# Designing a minibinder against an EnvC family protein

An arginine stands out at this site, offering a single binder leucine both a surface to rest on and a hydrogen bond to its backbone. It lies beside a stretch of hydrophobic strands bordered by charged residues. The target is a murein hydrolase activator EnvC family protein from Methylophaga, possibly one domain of it, and the binder has 63 residues and three helices. Nothing here comes from a binding experiment: every structure and every effect is a prediction.

Target sequence: MKPNTPFSRLTGKLDWPVSGKILARYGSSRNLGKLKWQGIVIASPTGNDVKATAAGTVVFADWLRGFGLLIIIDHGDKYMTLYGNNESLLRDVGEYVKAGDVIAQSGEQGIRGLSGLYFEIRHRGSPTNPLKWLGKQG

Starting binder: MRRRRRFEFTPEEYELIREANAKGPAFSPEERERLREALENGDAEAFYEFLLELLKRKLKRQQ

Each trial makes one or two swaps in the best design so far and is compared with that design. Swaps always refer to binder residues.

## The first helix and the target's F60 strand

What does R18L+A20W do to the starting design? Prediction: binding is much weaker. In helix 1, R18 only grazes the target's G94, and A20 the target's V93. The variant has no reliable placement, so its contacts cannot be read. Lost charge or added bulk could be responsible, and the starting design stays.

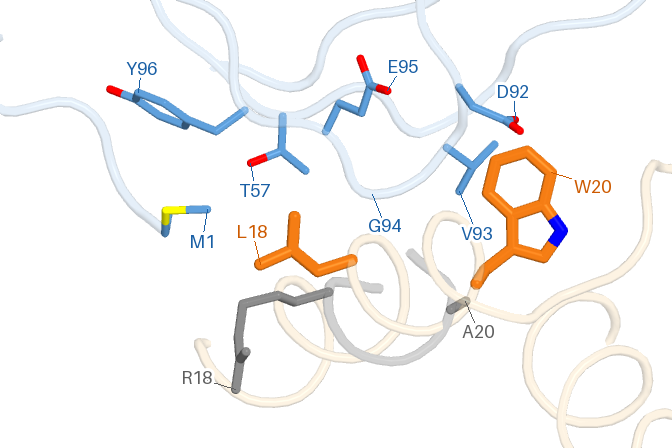
R18L+A20W is laid onto the earlier pose near the target's T57, V93 and G94, with old side chains gray, new ones orange and target residues blue. In every panel, a dashed line is a polar contact in that particular model; the text counts only contacts that most of the models share.

How does F27K+R32V fare? Prediction: the variant scores below the starting design and is dropped. F27, in a loop, lies against the target's F60, while R32 in helix 2 rests on the target's L64 and hydrogen-bonds to the backbone of W63. Lysine has no aromatic ring and valine no side-chain donor. Either loss could matter, but the new pose is too uncertain to tell.

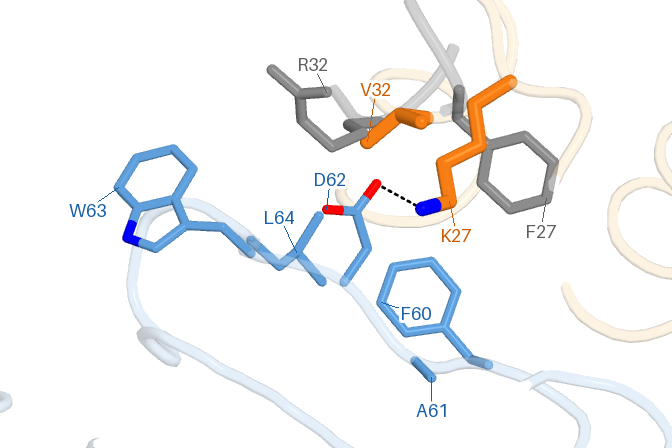
F27K+R32V is shown with the target's F60, W63 and L64.

## Where helix 2 turns into helix 3

What happens with G42N, in the connecting loop? Prediction: the modelled interface improves. Glycine only brushes the target's R122, whereas asparagine hydrogen-bonds to the target's Q38 and sits against P127. A small amide seems to suit this polar edge, where glycine has no side chain to offer. N42 is carried forward.

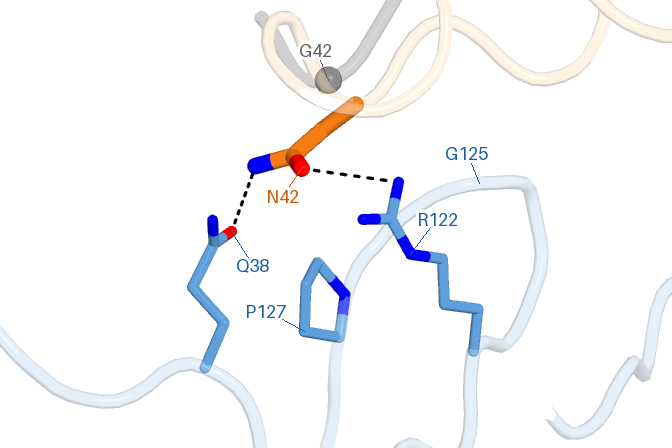
G42N is shown with the target's Q38, R122 and P127.

What follows from N21G+A44M? Prediction: binding is stronger, and both swaps are kept. In helix 3, A44 scarcely reaches the target's R124 and G125, but the longer methionine settles against the target's M80. In helix 1, N21 has no lasting contact, and glycine comes just within reach of the target's V93 and G94.

The binder also shifts. Its R18 gains a hydrogen bond to the target's T57 and its R32 a salt bridge to D62, while its F9 leaves the target's V59 and D74. Added hydrophobic packing is a plausible cause of the gain, though neither swap is tested alone.

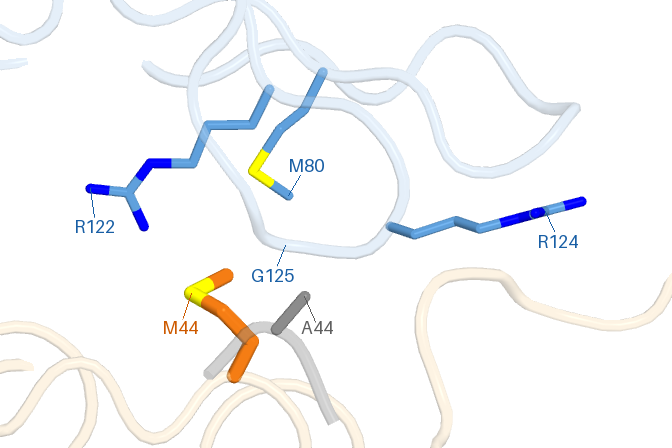
A44M is shown with the target's M80, R122, R124 and G125.

## The N-terminal loop and the face around the target's V59

Does R5K make a difference? Prediction: binding is essentially unchanged. Neither side chain keeps up a contact from this part of the N-terminal loop, and both are positively charged. R5 stays.

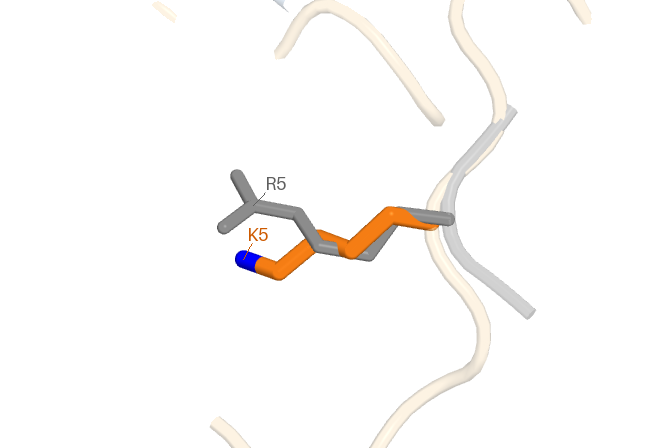
R5K is shown with no target residue close enough to draw.

What if helix 3 takes F47L+L51F? Prediction: the modelled interface deteriorates, and the pair is set aside. F47 covers the target's V59 and F60, whereas leucine merely skims the target's G125. F51 retains the contact that L51 has with the target's V59 and adds M80, but the binder moves and its F7 leaves the target's R124 and G125. A ring at 51 apparently does not replace one at 47, although the two effects cannot be separated.

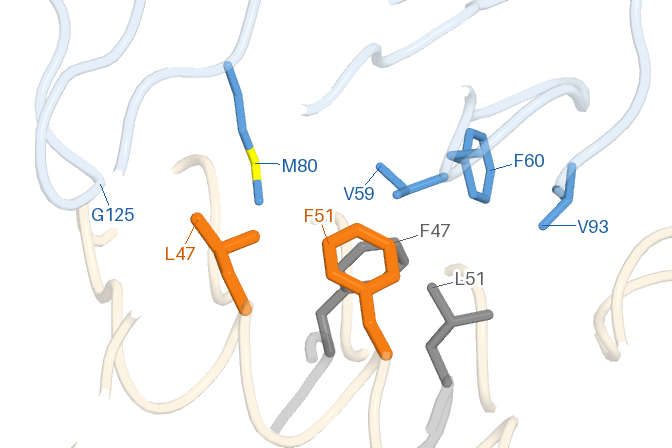
F47L+L51F is shown with the target's V59, F60, M80 and G125.

How does helix 1 respond to I17T? Prediction: the swap impairs binding, so I17 remains. Isoleucine lightly touches the target's T57 and G94. Threonine rests on the target's V93 in a shifted pose, where the binder's R18 loses its hydrogen bond to the target's T57. A smaller, more polar side chain probably fits these valine-rich surroundings less well.

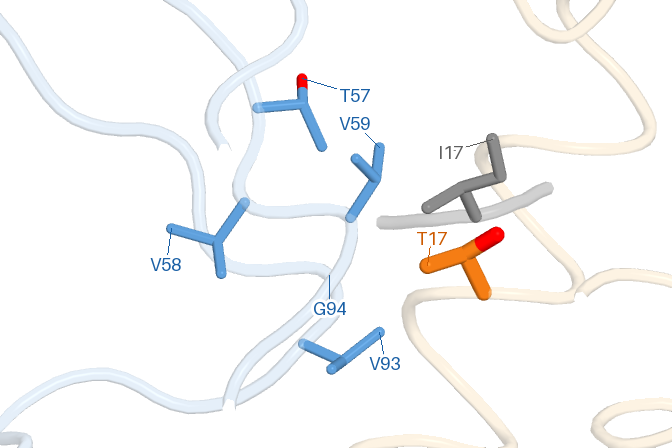
I17T is shown with the target's T57, V59, V93 and G94.

What comes of E8H+G21I? Prediction: the variant scores far below the best design so far and is discarded. E8, in the N-terminal loop, lies against the target's K78 and hydrogen-bonds to the backbone of D77, despite that residue's like charge. Histidine keeps only a faint contact with the target's D74.

Isoleucine at 21 presses on the target's V93, which glycine only grazes. The binder shifts, and its Y14 loses its hydrogen bond to the target's D74. The added bulk may displace helix 1, but the loss of E8 could contribute too.

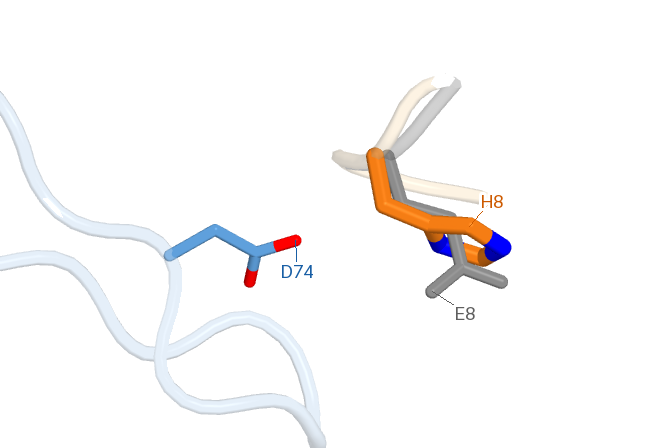
E8H is shown near the target's D74, with the old binder laid onto the new pose.

And I17E? Prediction: binding is far weaker, and isoleucine again stays. In place of light contacts with the target's T57 and G94, glutamate lies against the target's V59 and V93 as the pose shifts. Valines cannot compensate a carboxylate for the water it gives up. Together with threonine, this suggests that position 17 needs a nonpolar side chain.

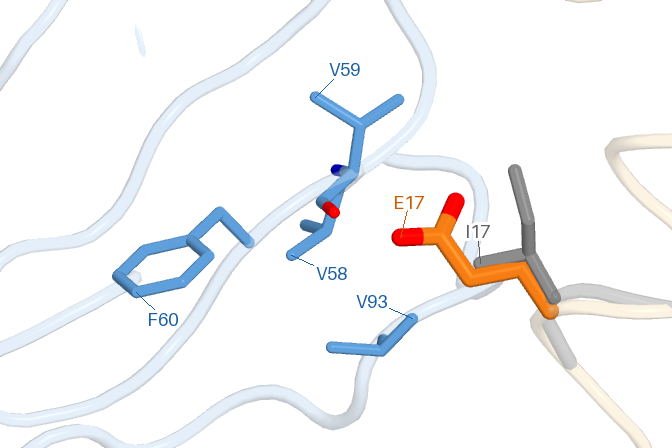
I17E is shown with the target's V59, F60 and V93, with the old binder laid onto the new pose.

Where does F7Y+E40L leave the design? Prediction: it scores about level and is not adopted. Tyrosine at 7 meets the target's K78, R124 and G125 just as phenylalanine does. In helix 2, E40 lies along the target's L64 and forms a salt bridge with R65, while leucine turns to the target's F67. The pose shifts and the binder's R32 loses its salt bridge too, so new hydrophobic packing may be offsetting lost polar contacts.

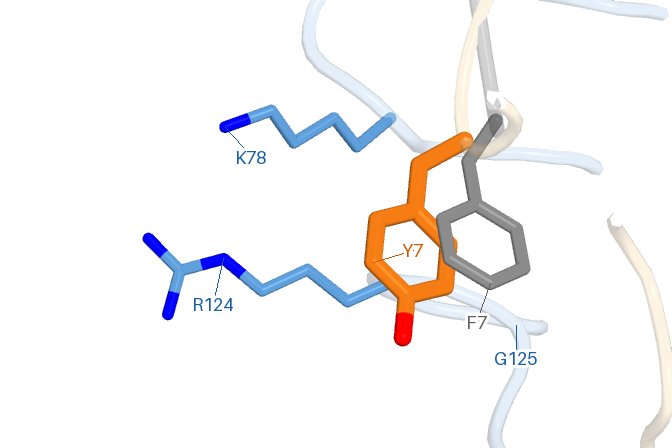
F7Y is shown with the target's K78, R124 and G125.

What is the effect of R18I+F47V? Prediction: the pair sharply diminishes binding and is dropped. Beforehand, R18 hydrogen-bonds to the target's T57 and rests on Y96, and F47 covers the target's V59 and F60. Afterward, the binder finds no dependable position. Every variant that makes 18 aliphatic or shrinks 47 has fared worse, but each carries a second swap, so the blame is uncertain.

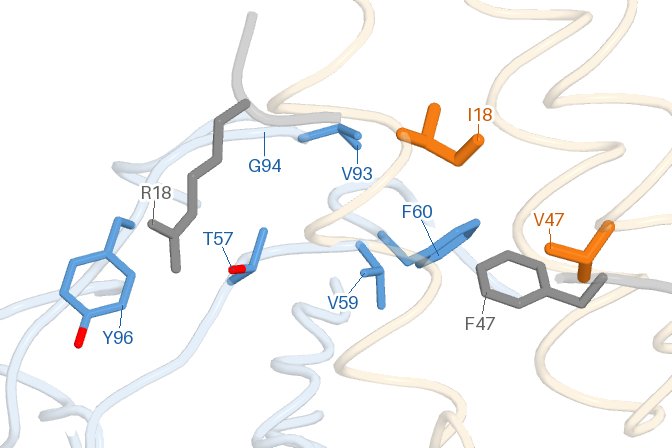
R18I+F47V is laid onto the earlier pose near the target's T57, V59, F60 and Y96.

What about a charge reversal, E8R? Prediction: the swap impairs binding, and E8 is retained. Arginine removes the like-charge pairing with the target's D77, yet it hardly touches D77 or K78 and loses the hydrogen bond to the D77 backbone. As with histidine, giving up glutamate's close fit seems to cost more than the charge relief is worth.

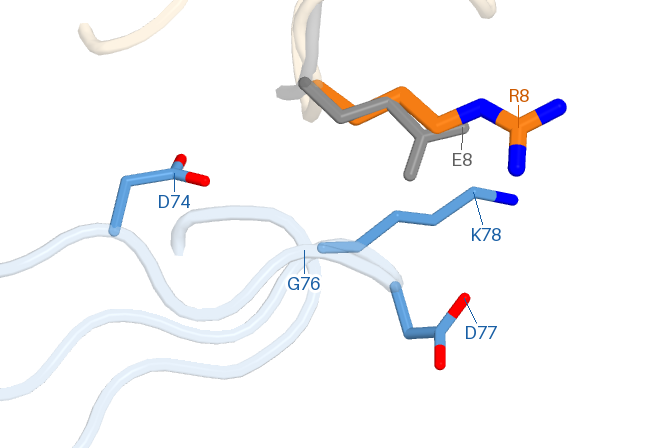
E8R is shown with the target's D74, D77 and K78.

How does F7L compare? Prediction: binding holds about steady, and F7 stays. Leucine keeps the contacts with the target's K78 and R124, giving up G125. The hydrocarbon stretches of those long side chains seem to accept aliphatic and aromatic partners alike. The binder's R18 also loses its hydrogen bond to the target's T57, suggesting that this bond is dispensable.

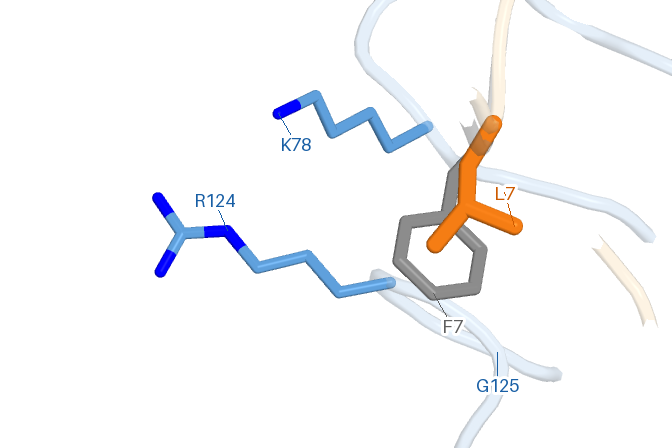
F7L is shown with the target's K78, R124 and G125.

What does I17L+Y48F bring? Prediction: the pair boosts binding, and both swaps are carried forward. Where I17 only brushes the target's T57 and G94, leucine nestles against the target's V59 and V93. In helix 3, losing the hydroxyl at 48 removes a hydrogen bond to the target's D74, but the ring stays on M80 and adds V59. The pose shifts, bringing the binder's F9 onto V59 as well.

Fuller nonpolar cover of that valine may explain the gain, though neither swap can claim it alone. Glutamate at 17 reaches the same two valines with the opposite result, so the chemistry of a contact appears to matter as well as its presence.

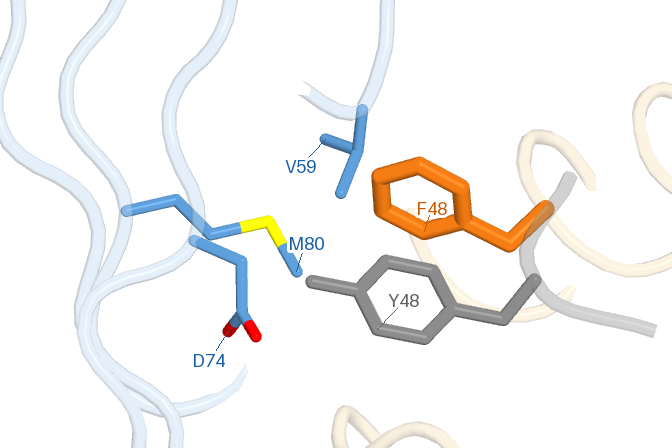
Y48F is shown with the target's V59, D74 and M80.

## The loops flanking helix 1

What happens with P25V, in the loop after helix 1? Prediction: the variant scores above the best design so far and replaces it. Proline has a glancing contact with the target's D62, and valine has no persistent contact at all. The contacts do not explain the gain, though a less constrained loop backbone is one possibility.

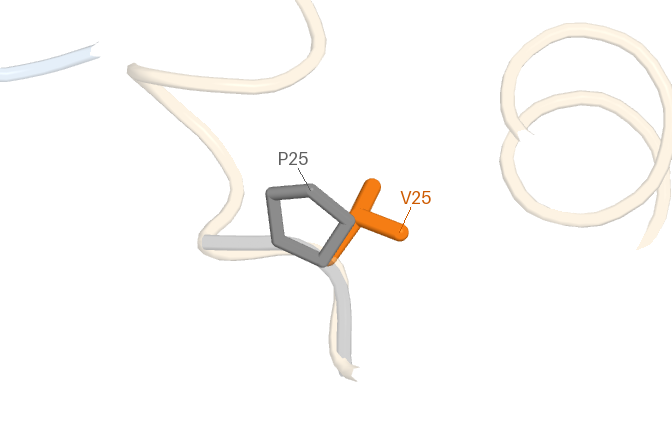
P25V is shown with no target residue close enough to draw.

How does R6D fare in the N-terminal loop? Prediction: the modelled interface is no better and no worse, so R6 remains. Arginine has no regular partner, while aspartate lies against the target's K78. The charges are complementary, but an exposed pairing may be worth little in water.

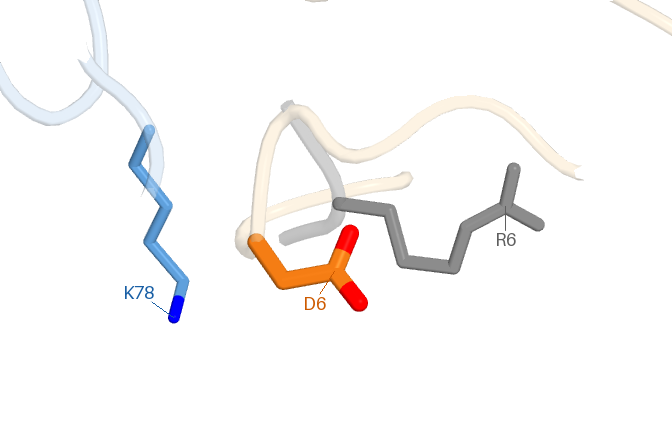
R6D is shown with the target's K78.

Does A26R alter anything? Prediction: binding is about the same, and A26 stays. Neither side chain engages the target consistently from this loop position, which probably leaves the added charge in solvent.

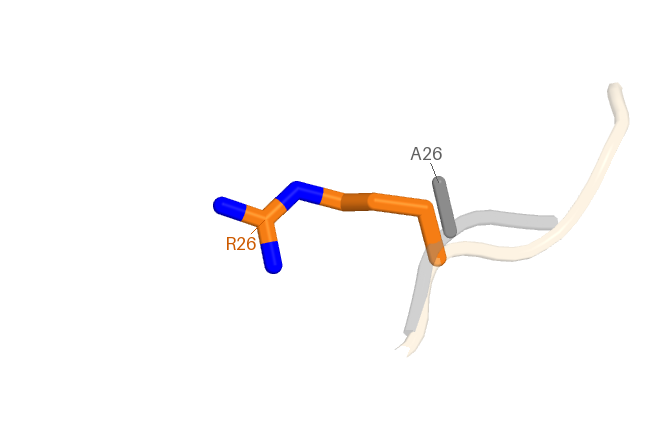
A26R is shown with no target residue close enough to draw.

What does one added hydroxyl do in F9Y? Prediction: binding is weaker, and F9 is kept. Both rings reach from the N-terminal loop to the target's V59, D74 and M80, so the contacts alone do not explain the loss. The hydroxyl may be costly to bury beside valine and methionine.

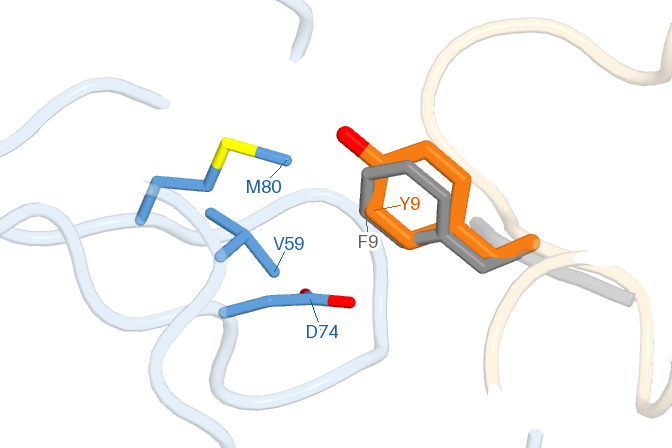
F9Y is shown with the target's V59, D74 and M80.

## The interface as a whole

The best design overall carries I17L+N21G+P25V+G42N+A44M+Y48F. It scores far above the starting design, and its interface is predicted with confidence.

Final binder: MRRRRRFEFTPEEYELLREAGAKGVAFSPEERERLREALENNDMEAFFEFLLELLKRKLKRQQ

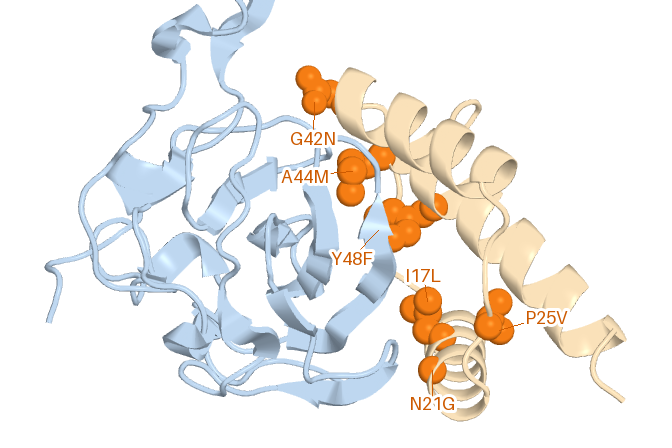
The final complex shows the target in pale blue and the binder in pale orange, with side chains that differ from the start as orange spheres.

The predictions favor nonpolar cover for the target's V59, F60, I72, M80 and V93, supplied by the binder's F9, L17, F47, F48 and L51. Alongside them, the binder's L39 rests on the target's F67, I72, L82 and R122 and hydrogen-bonds to R122 through its backbone, although it is never varied. The binder's M44 ends up against the target's R122 and G125, and position 7 accepts leucine as readily as phenylalanine against the target's K78 and R124.

Around this core, the models favor well-placed polar groups. The clearest case is asparagine at 42, which finally hydrogen-bonds to the target's Q38 and R122. Glutamate is preferred at 8, beside the target's K78. The binder's Y14 hydrogen-bonds to the target's D74, and its R32 and E33 form salt bridges with the target's D62 and R65. Away from steady contact, valine is favored over proline at 25, while the swaps tried at 5 and 26 make little difference.

The predictions argue against a polar or charged side chain at 17, a hydroxyl on the ring at 9, and arginine at 8. On the less certain evidence of paired swaps, they also discourage a smaller side chain at 47, added bulk at 20 or 21, an aliphatic residue at 18, and giving up F27 and R32 together.